Designing a nanobody against ATPase P from Limnochorda pilosa

The site on ATPase P from Limnochorda pilosa poses a problem of mixed chemistry. Nonpolar side chains lie beside charged ones and exposed backbone, so a binder has to cover the former while leaving the polar groups with partners or access to water. Here a nanobody is altered one substitution at a time, and each mutant is compared with the template, meaning the best design so far. Every structure and outcome comes from computer prediction, not from laboratory measurement.

Target sequence, possibly one domain of the protein: MAEVRIGLGGMSCPSCAPTIERALGEIPGVGTASVNFTVEQATVRFDPERTETQAVVHVVEEMGYTARRARAWLKLGGMSGASCAQTPPRG

Starting nanobody: DVQLVESGGGLVQPGGSLRLSCAASGRSISLVPVGWFRQAPGKEREFVVAINYKGDTEDAVSLEGRFTISRDNAKNTVYLQINSLRPEDTAVYYCASSKGVLPRSYDDEEEYDYWGQGTLVTVSS

Predicted structure:
């Protein structure tokens, strides 16, 4: 089992969380899906031979939400004050 | 449970076109590959074309691109457009739904766990 954490944008009310959880849990190869409304994050455990993170992102986006996943920044050690895609480059 | 129902088969003239439909119920088919297979009289069932959740398609090389798959997620339906029909295309056409999002290959029947009953396409000679 692999695990991914995905940031969720566009959740306007708490009832979005169980709706997204149900949709993610229906993806073949997903074992568990948990959505936390307060921190706007999905945690999904899945079989990497049956599905992939991009399928999780696809479902989130088809439902009309935005999806953000952690980049592979940990391969270079931790990044203090990491500037995600939300921070434009300084010219 | 998942059920797949093919429709749109019939008698067509050589050089014509036909569109088959595969309506799914019991789950969304937008998340798993859907494939079309066919079986001509006296032959083994063979792969025609498949579509994955991203809209990527793979077709059998021997069919020279005459078969196009598409999907309408709102209707939970997959289509097979068959162009430039030949008598050799006469077969029962089956749609099938993959066991998972990532099959090992699209042309392996063991990767599919739900199958329709088939629809007959006859190309007159």
């Amino acid at each position: 089992m692999a695990e991914v954490r995905i940031g969720l944008g566009g959740m306007s009310c708490p009832s979005c969380a169980p709706t997204i959880e149900r949709a993610l849990g229906e993806i073949p190869g997903v074992g568990t899906a948990s959505v936390n409304f307060t921190v706007e994050q999905a945690t999904v455990r899945f079989d990497p031979e049956r599905t992939e993170t991009q399928a999780v992102v696809h479902v989130v986006e088809e439902m009309g939400y935005t999806a953000r996943r952690a980049r592979a920044w940990l391969k270079l050690g931790g990044m203090s004050g990491a500037s995600c895609a939300q921070t434009p480059p300084r010219g | 449970d998942v059920q797949l129902v093919e429709s749109g088969g019939g008698l067509v003239q050589p050089g014509g076109s036909l569109r088959l439909s595969c309506a799914a119920s019991g789950r969304s088919i937008s998340l798993v590959p859907v494939g079309w297979f066919r079986q001509a009289p006296g032959k083994e069932r063979e792969f025609v074309v498949a579509i994955n959740y991203k809209g990527d398609t793979e077709d059998a090389v021997s069919l020279e691109g005459r078969f196009t798959i598409s999907r309408d997620n709102a209707k939970n339906t997959v289509y097979l457009q068959i162009n430039s029909l030949r008598p050799e295309d006469t077969a029962v056409y089956y749609c099938a739904s993959s066991k998972g999002v990532l099959p090992r290959s699209y042309d392996d029947e063991e990767e599919y766990d739900y199958w329709g009953q088939g629809t007959l396409v006859t190309v007159s000679s």

Residues are numbered sequentially along each chain, not by an antibody scheme. On the target, the site takes in loop residues I27 and P28, a loop stretch from P48 to E52, and helical residues Q54, A55, H58, V59 and E62. The nanobody meets it with all three of its binding loops, CDR1, CDR2 and CDR3.

1. A colleague expects L31→K, in CDR1, to bind more poorly than the template. Does the model agree? Prediction: Yes, binding is far weaker. The binder's L31 rests against the target's I27 and V59, whereas the lysine mutant yields no reliable complex. A likely reason is that lysine brings a charge to a nonpolar patch, where it would shed water with little in return.

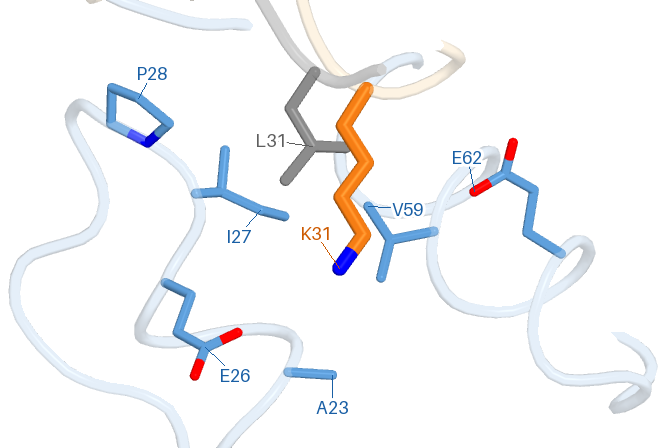
L31→K near target residues I27, P28, V59 and E62, with the old side chain gray, the new one orange and the target's residues blue. Dashes in these pictures mark polar contacts in a single prediction; some don't hold up in repeat predictions, and the text doesn't count them.

2. Could L102→E, in CDR3, boost the computed affinity? Prediction: No, it likely reduces binding sharply. The binder's L102 makes a backbone-to-backbone hydrogen bond with the target's R50 and lies along R50, T51 and E52. With glutamate, the model cannot settle on a binding arrangement. Although R50 might seem an inviting partner for an acid, the substitution removes a nonpolar surface and may put negative charge near the target's E49 and E52.

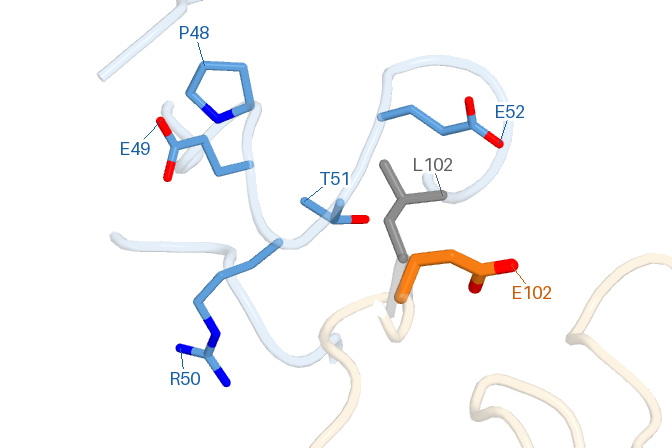
L102→E, with the mutant laid onto the earlier design's pose, beside target residues P48 to E52.

3. What is the expected binding outcome of G100→M, in CDR3? Prediction: Likely improved relative to the template. The binder's G100 only grazes the target's P28 and R50, while methionine packs against R50. Next door, the binder's V101 gains contact with P28, although its K99 loses a backbone hydrogen bond to R50. The added packing appears to outweigh that loss, and M100 enters the template.

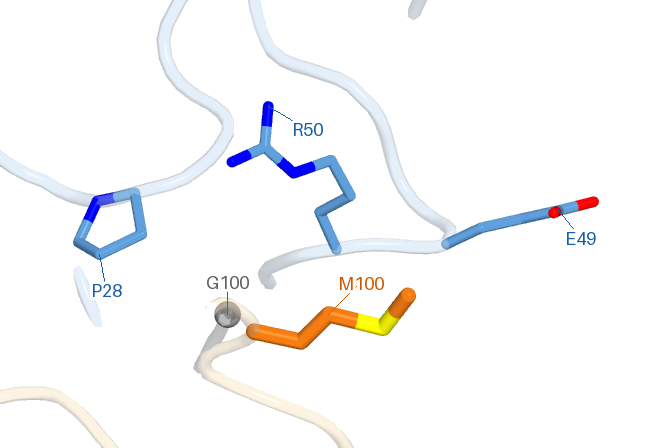
G100→M with target residues P28, E49 and R50.

4. Does L31→N strengthen the nanobody's modelled hold on the target? Prediction: No, binding gets much weaker. In the current template, L31 touches the target's I27, P28 and V59, but the asparagine mutant has no dependable docked position. Asparagine is uncharged and close to leucine in size, which suggests that polarity is enough to spoil this contact. Its amide would find few partners among those side chains.

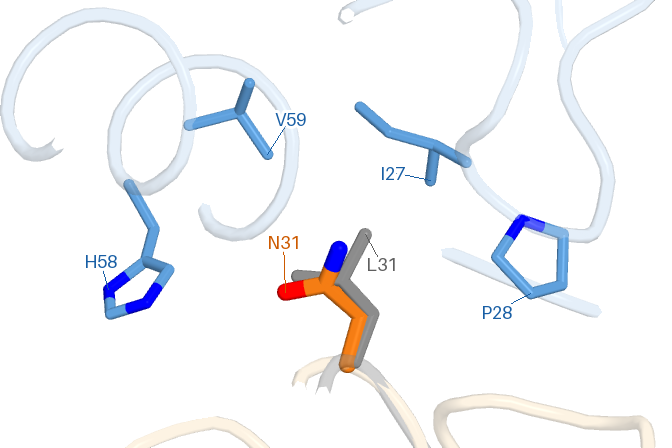
L31→N, with the mutant laid onto the earlier design's pose, near target residues I27, P28, H58 and V59.

5. Suppose you are deciding whether to order S30→R, a CDR1 mutant. Should you expect better or worse binding? Prediction: Better; binding improves. The binder's S30 has no consistent contact with the target. Arginine reaches E62 on the target's helix, packing against it and forming a salt bridge. Its length and positive charge plausibly let it add an interaction that serine cannot reach. R30 is carried forward alongside M100.

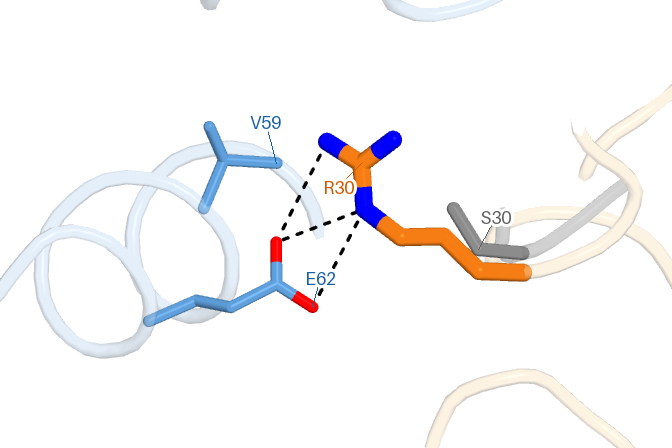
S30→R with target residues V59 and E62.

6. Relative to the template, is L31→Y modelled as a tighter or a looser binder? Prediction: Much looser. Of leucine's contacts with the target's I27, P28 and V59, tyrosine keeps only V59, and the binder's R30 stops packing against E62. The large, flat ring probably fits the patch badly and disturbs its neighbor. Taken with lysine and asparagine, this points to a need for both nonpolar character and a leucine-like shape.

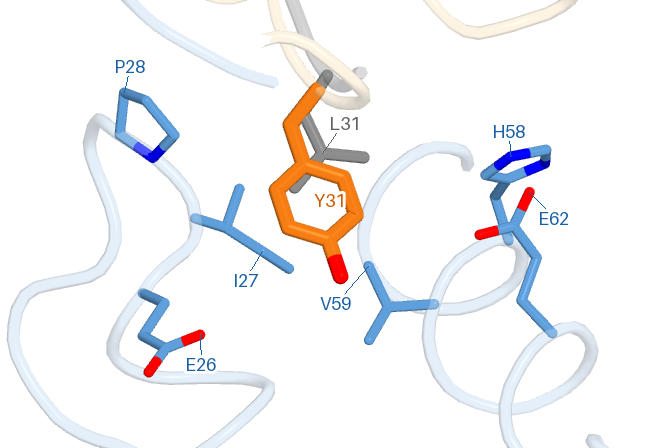
L31→Y among target residues including I27, P28, V59 and E62.

7. Your colleague suspects that P103→I, in CDR3, binds more poorly than the template. Is that the computed result? Prediction: No, it binds more strongly. Neither proline nor isoleucine keeps steady contact with the target, so the contacts do not explain the gain. Replacing proline frees the backbone and might help the neighboring binder residues settle, but that is conjecture. I103 joins the template.

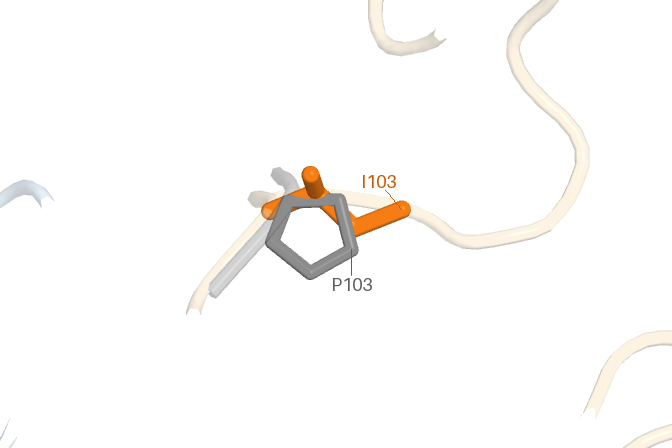
P103→I, with no target residue close enough to be drawn.

8. Could M100→S raise the expected affinity? Prediction: Yes, it likely boosts binding. Methionine only packs against the target's R50. Serine keeps that contact and adds a hydrogen bond to R50, while the backbone hydrogen bond from the binder's K99 to R50 returns. A small polar side chain seems to offer contact that glycine lacks without costing the neighboring bond, as methionine does. S100 replaces M100 in the template.

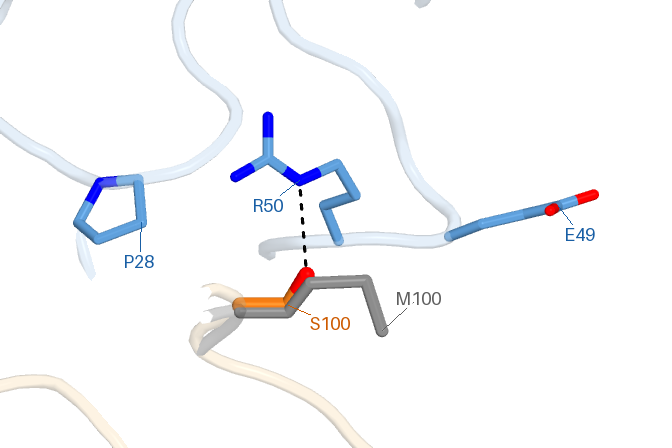
M100→S with target residues P28, E49 and R50.

9. What binding outcome is expected for V32→F, in CDR1? Prediction: Likely severely impaired relative to the template. Both valine and phenylalanine sit against the target's P28, so the larger ring gains no new partner. Meanwhile the binder's R30 loses its packing on E62. The extra bulk may shift CDR1, showing how a substitution can keep its own contact yet cost one elsewhere.

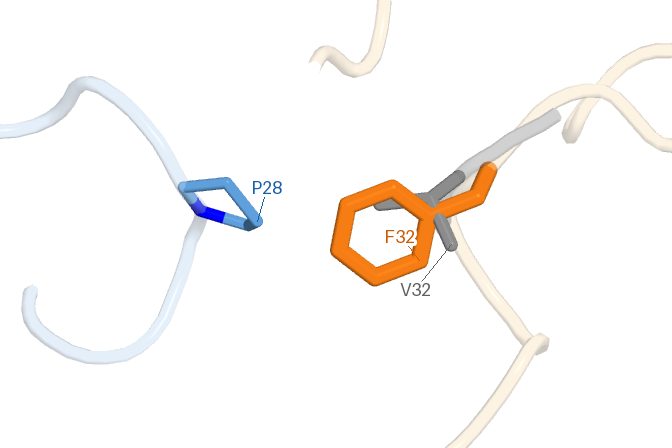
V32→F beside target residue P28.

10. Does Y53→N, in CDR2, strengthen the predicted grip on the target? Prediction: No, binding weakens greatly. The binder's Y53 hydrogen bonds to the target's E52 and to the backbone of A55, and it lies against Q54, A55 and H58. With asparagine, no trustworthy pose emerges. An amide can form hydrogen bonds too, but it probably lacks the reach and broad face needed to span these residues.

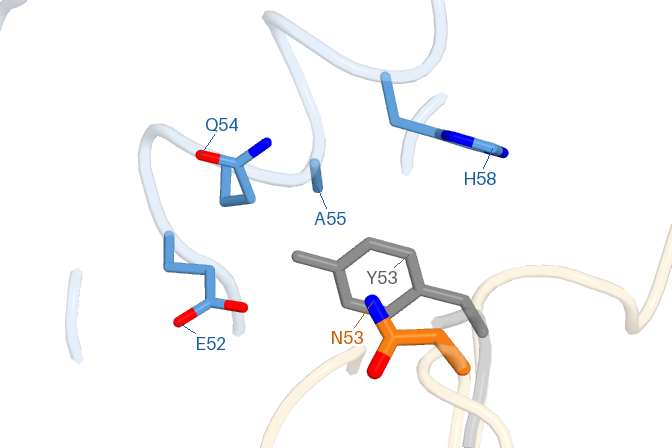
Y53→N with target residues E52, Q54, A55 and H58.

11. If you were considering an order for Y53→I, would you expect it to bind better or worse than the template? Prediction: Worse; binding drops steeply. Isoleucine still touches the target's A55 and H58, but both of tyrosine's hydrogen bonds disappear, along with the Q54 contact. Since neither the polar nor the nonpolar replacement serves, this position appears to need tyrosine's combination of ring and hydrogen bonding.

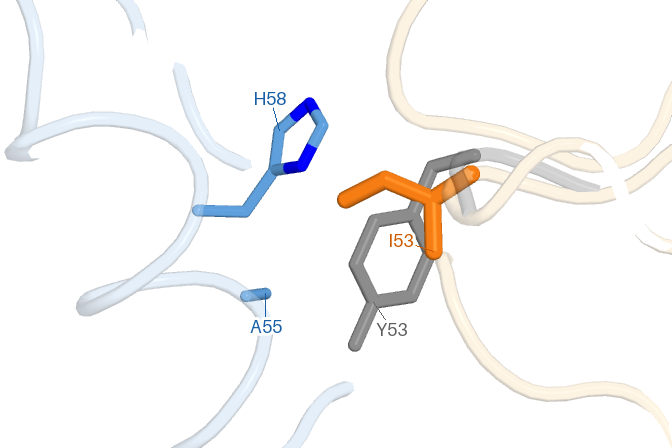
Y53→I, with the old binder laid onto the new pose, beside target residues A55 and H58.

12. Is E110→K, in CDR3, computed to be tighter or looser than the template? Prediction: Neither; affinity is about the same. The binder's residue 110 makes no lasting contact with the target as glutamate or as lysine. The site has several acidic residues, but a charge reversal away from the interface apparently does little. The template keeps E110.

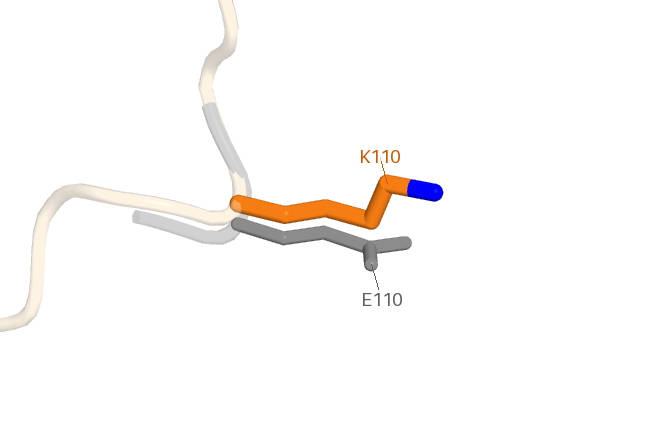
E110→K, with no target residue near enough to be drawn.

13. A colleague thinks S100→L binds more poorly than the template. Does the model bear this out? Prediction: Yes, binding is weaker. Leucine packs against the target's R50 but cannot make serine's side-chain hydrogen bond, and the binder's K99 again loses its backbone bond to R50. This echoes methionine and suggests that bulky nonpolar side chains here offer packing at the expense of hydrogen bonds.

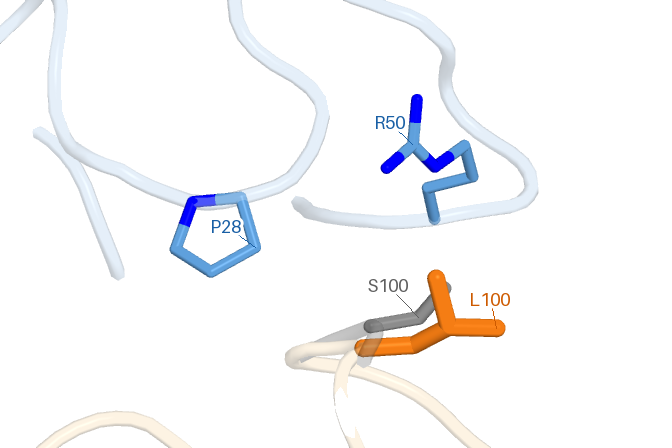
S100→L with target residues P28 and R50.

14. Could L102→A improve the modelled binding? Prediction: No, it likely reduces binding by a wide margin. Leucine's packing along the target's R50, T51 and E52 and its backbone bond to R50 give way to faint contact with R50 and E52. The binder also loses R30's packing on E62 and S100's hydrogen bond to R50. Alanine has the same backbone groups, so the leucine side chain probably helps hold them in place, a role that glutamate also seems unable to fill.

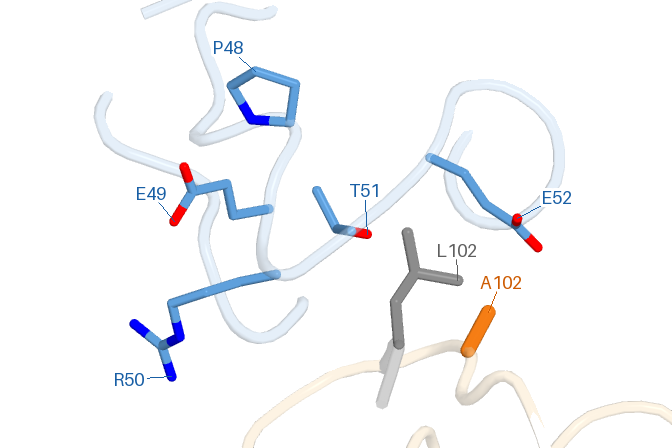
L102→A beside target residues P48 to E52.

15. What outcome is expected for V101→W, in CDR3? Prediction: Binding is likely much impaired relative to the template. The binder's V101 nestles against the target's P28 and T51 while its backbone hydrogen bonds to that of R50. The tryptophan mutant cannot be placed on the target with confidence. Its double ring is probably too large for a spot where the two backbones must approach closely.

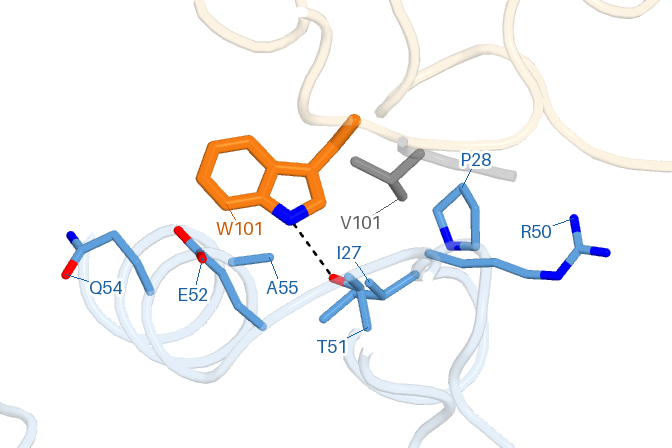
V101→W among target residues including P28, R50, T51 and E52.

16. Does V101→F strengthen the computed hold on the target? Prediction: No, binding gets far weaker. In place of valine's contacts with the target's P28, T51 and R50 backbone, the model again finds no convincing complex. Phenylalanine is smaller than tryptophan and wholly nonpolar, so bulk or shape is the likelier problem for both. The template keeps V101.

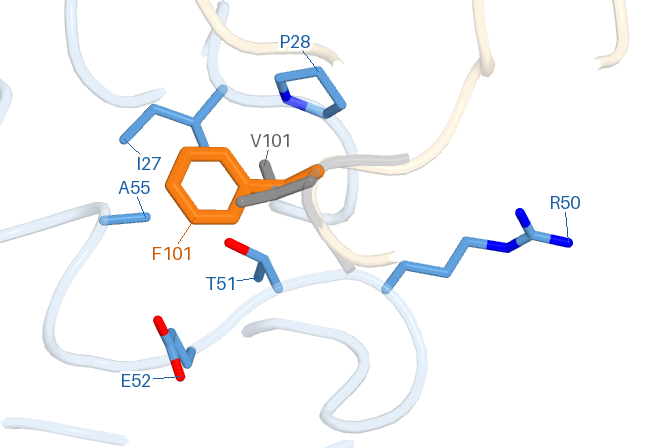
V101→F among target residues including P28, R50, T51 and A55.

The best design is the starting nanobody with S30→R + G100→S + P103→I. It is predicted to bind far better than the start, with a confidently modelled interface.

Final nanobody: DVQLVESGGGLVQPGGSLRLSCAASGRSIRLVPVGWFRQAPGKEREFVVAINYKGDTEDAVSLEGRFTISRDNAKNTVYLQINSLRPEDTAVYYCASSKSVLIRSYDDEEEYDYWGQGTLVTVSS

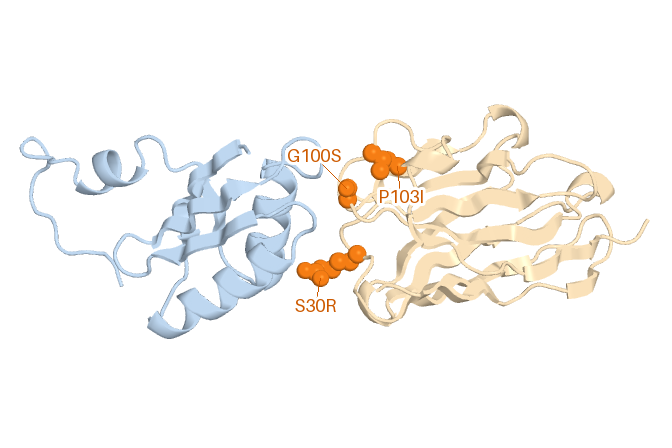
The whole final complex, with the target pale blue, the binder pale orange and the side chains that differ from the start as orange spheres.

The predictions favor a binder with closely fitting aliphatic side chains: L31 on the target's I27, P28 and V59, V32 on P28, V101 between P28 and T51, and L102 along R50 to E52. The target's R50 is a hub for hydrogen bonds, engaged by the backbones of the binder's K99, V101 and L102 and by a small polar residue, serine, at 100. On the target's helix, the predictions favor tyrosine at binder position 53, covering Q54, A55 and H58 and bonding to E52 and the A55 backbone, and arginine at 30 to pair with E62. Isoleucine is preferred to proline at 103, for reasons the contacts leave open.

They disfavor charged or polar replacements for the leucines, aromatic bulk at 31, 32 and 101, trimming L102 to alanine, and giving up the tyrosine at 53. At 100, large nonpolar side chains fare less well than serine.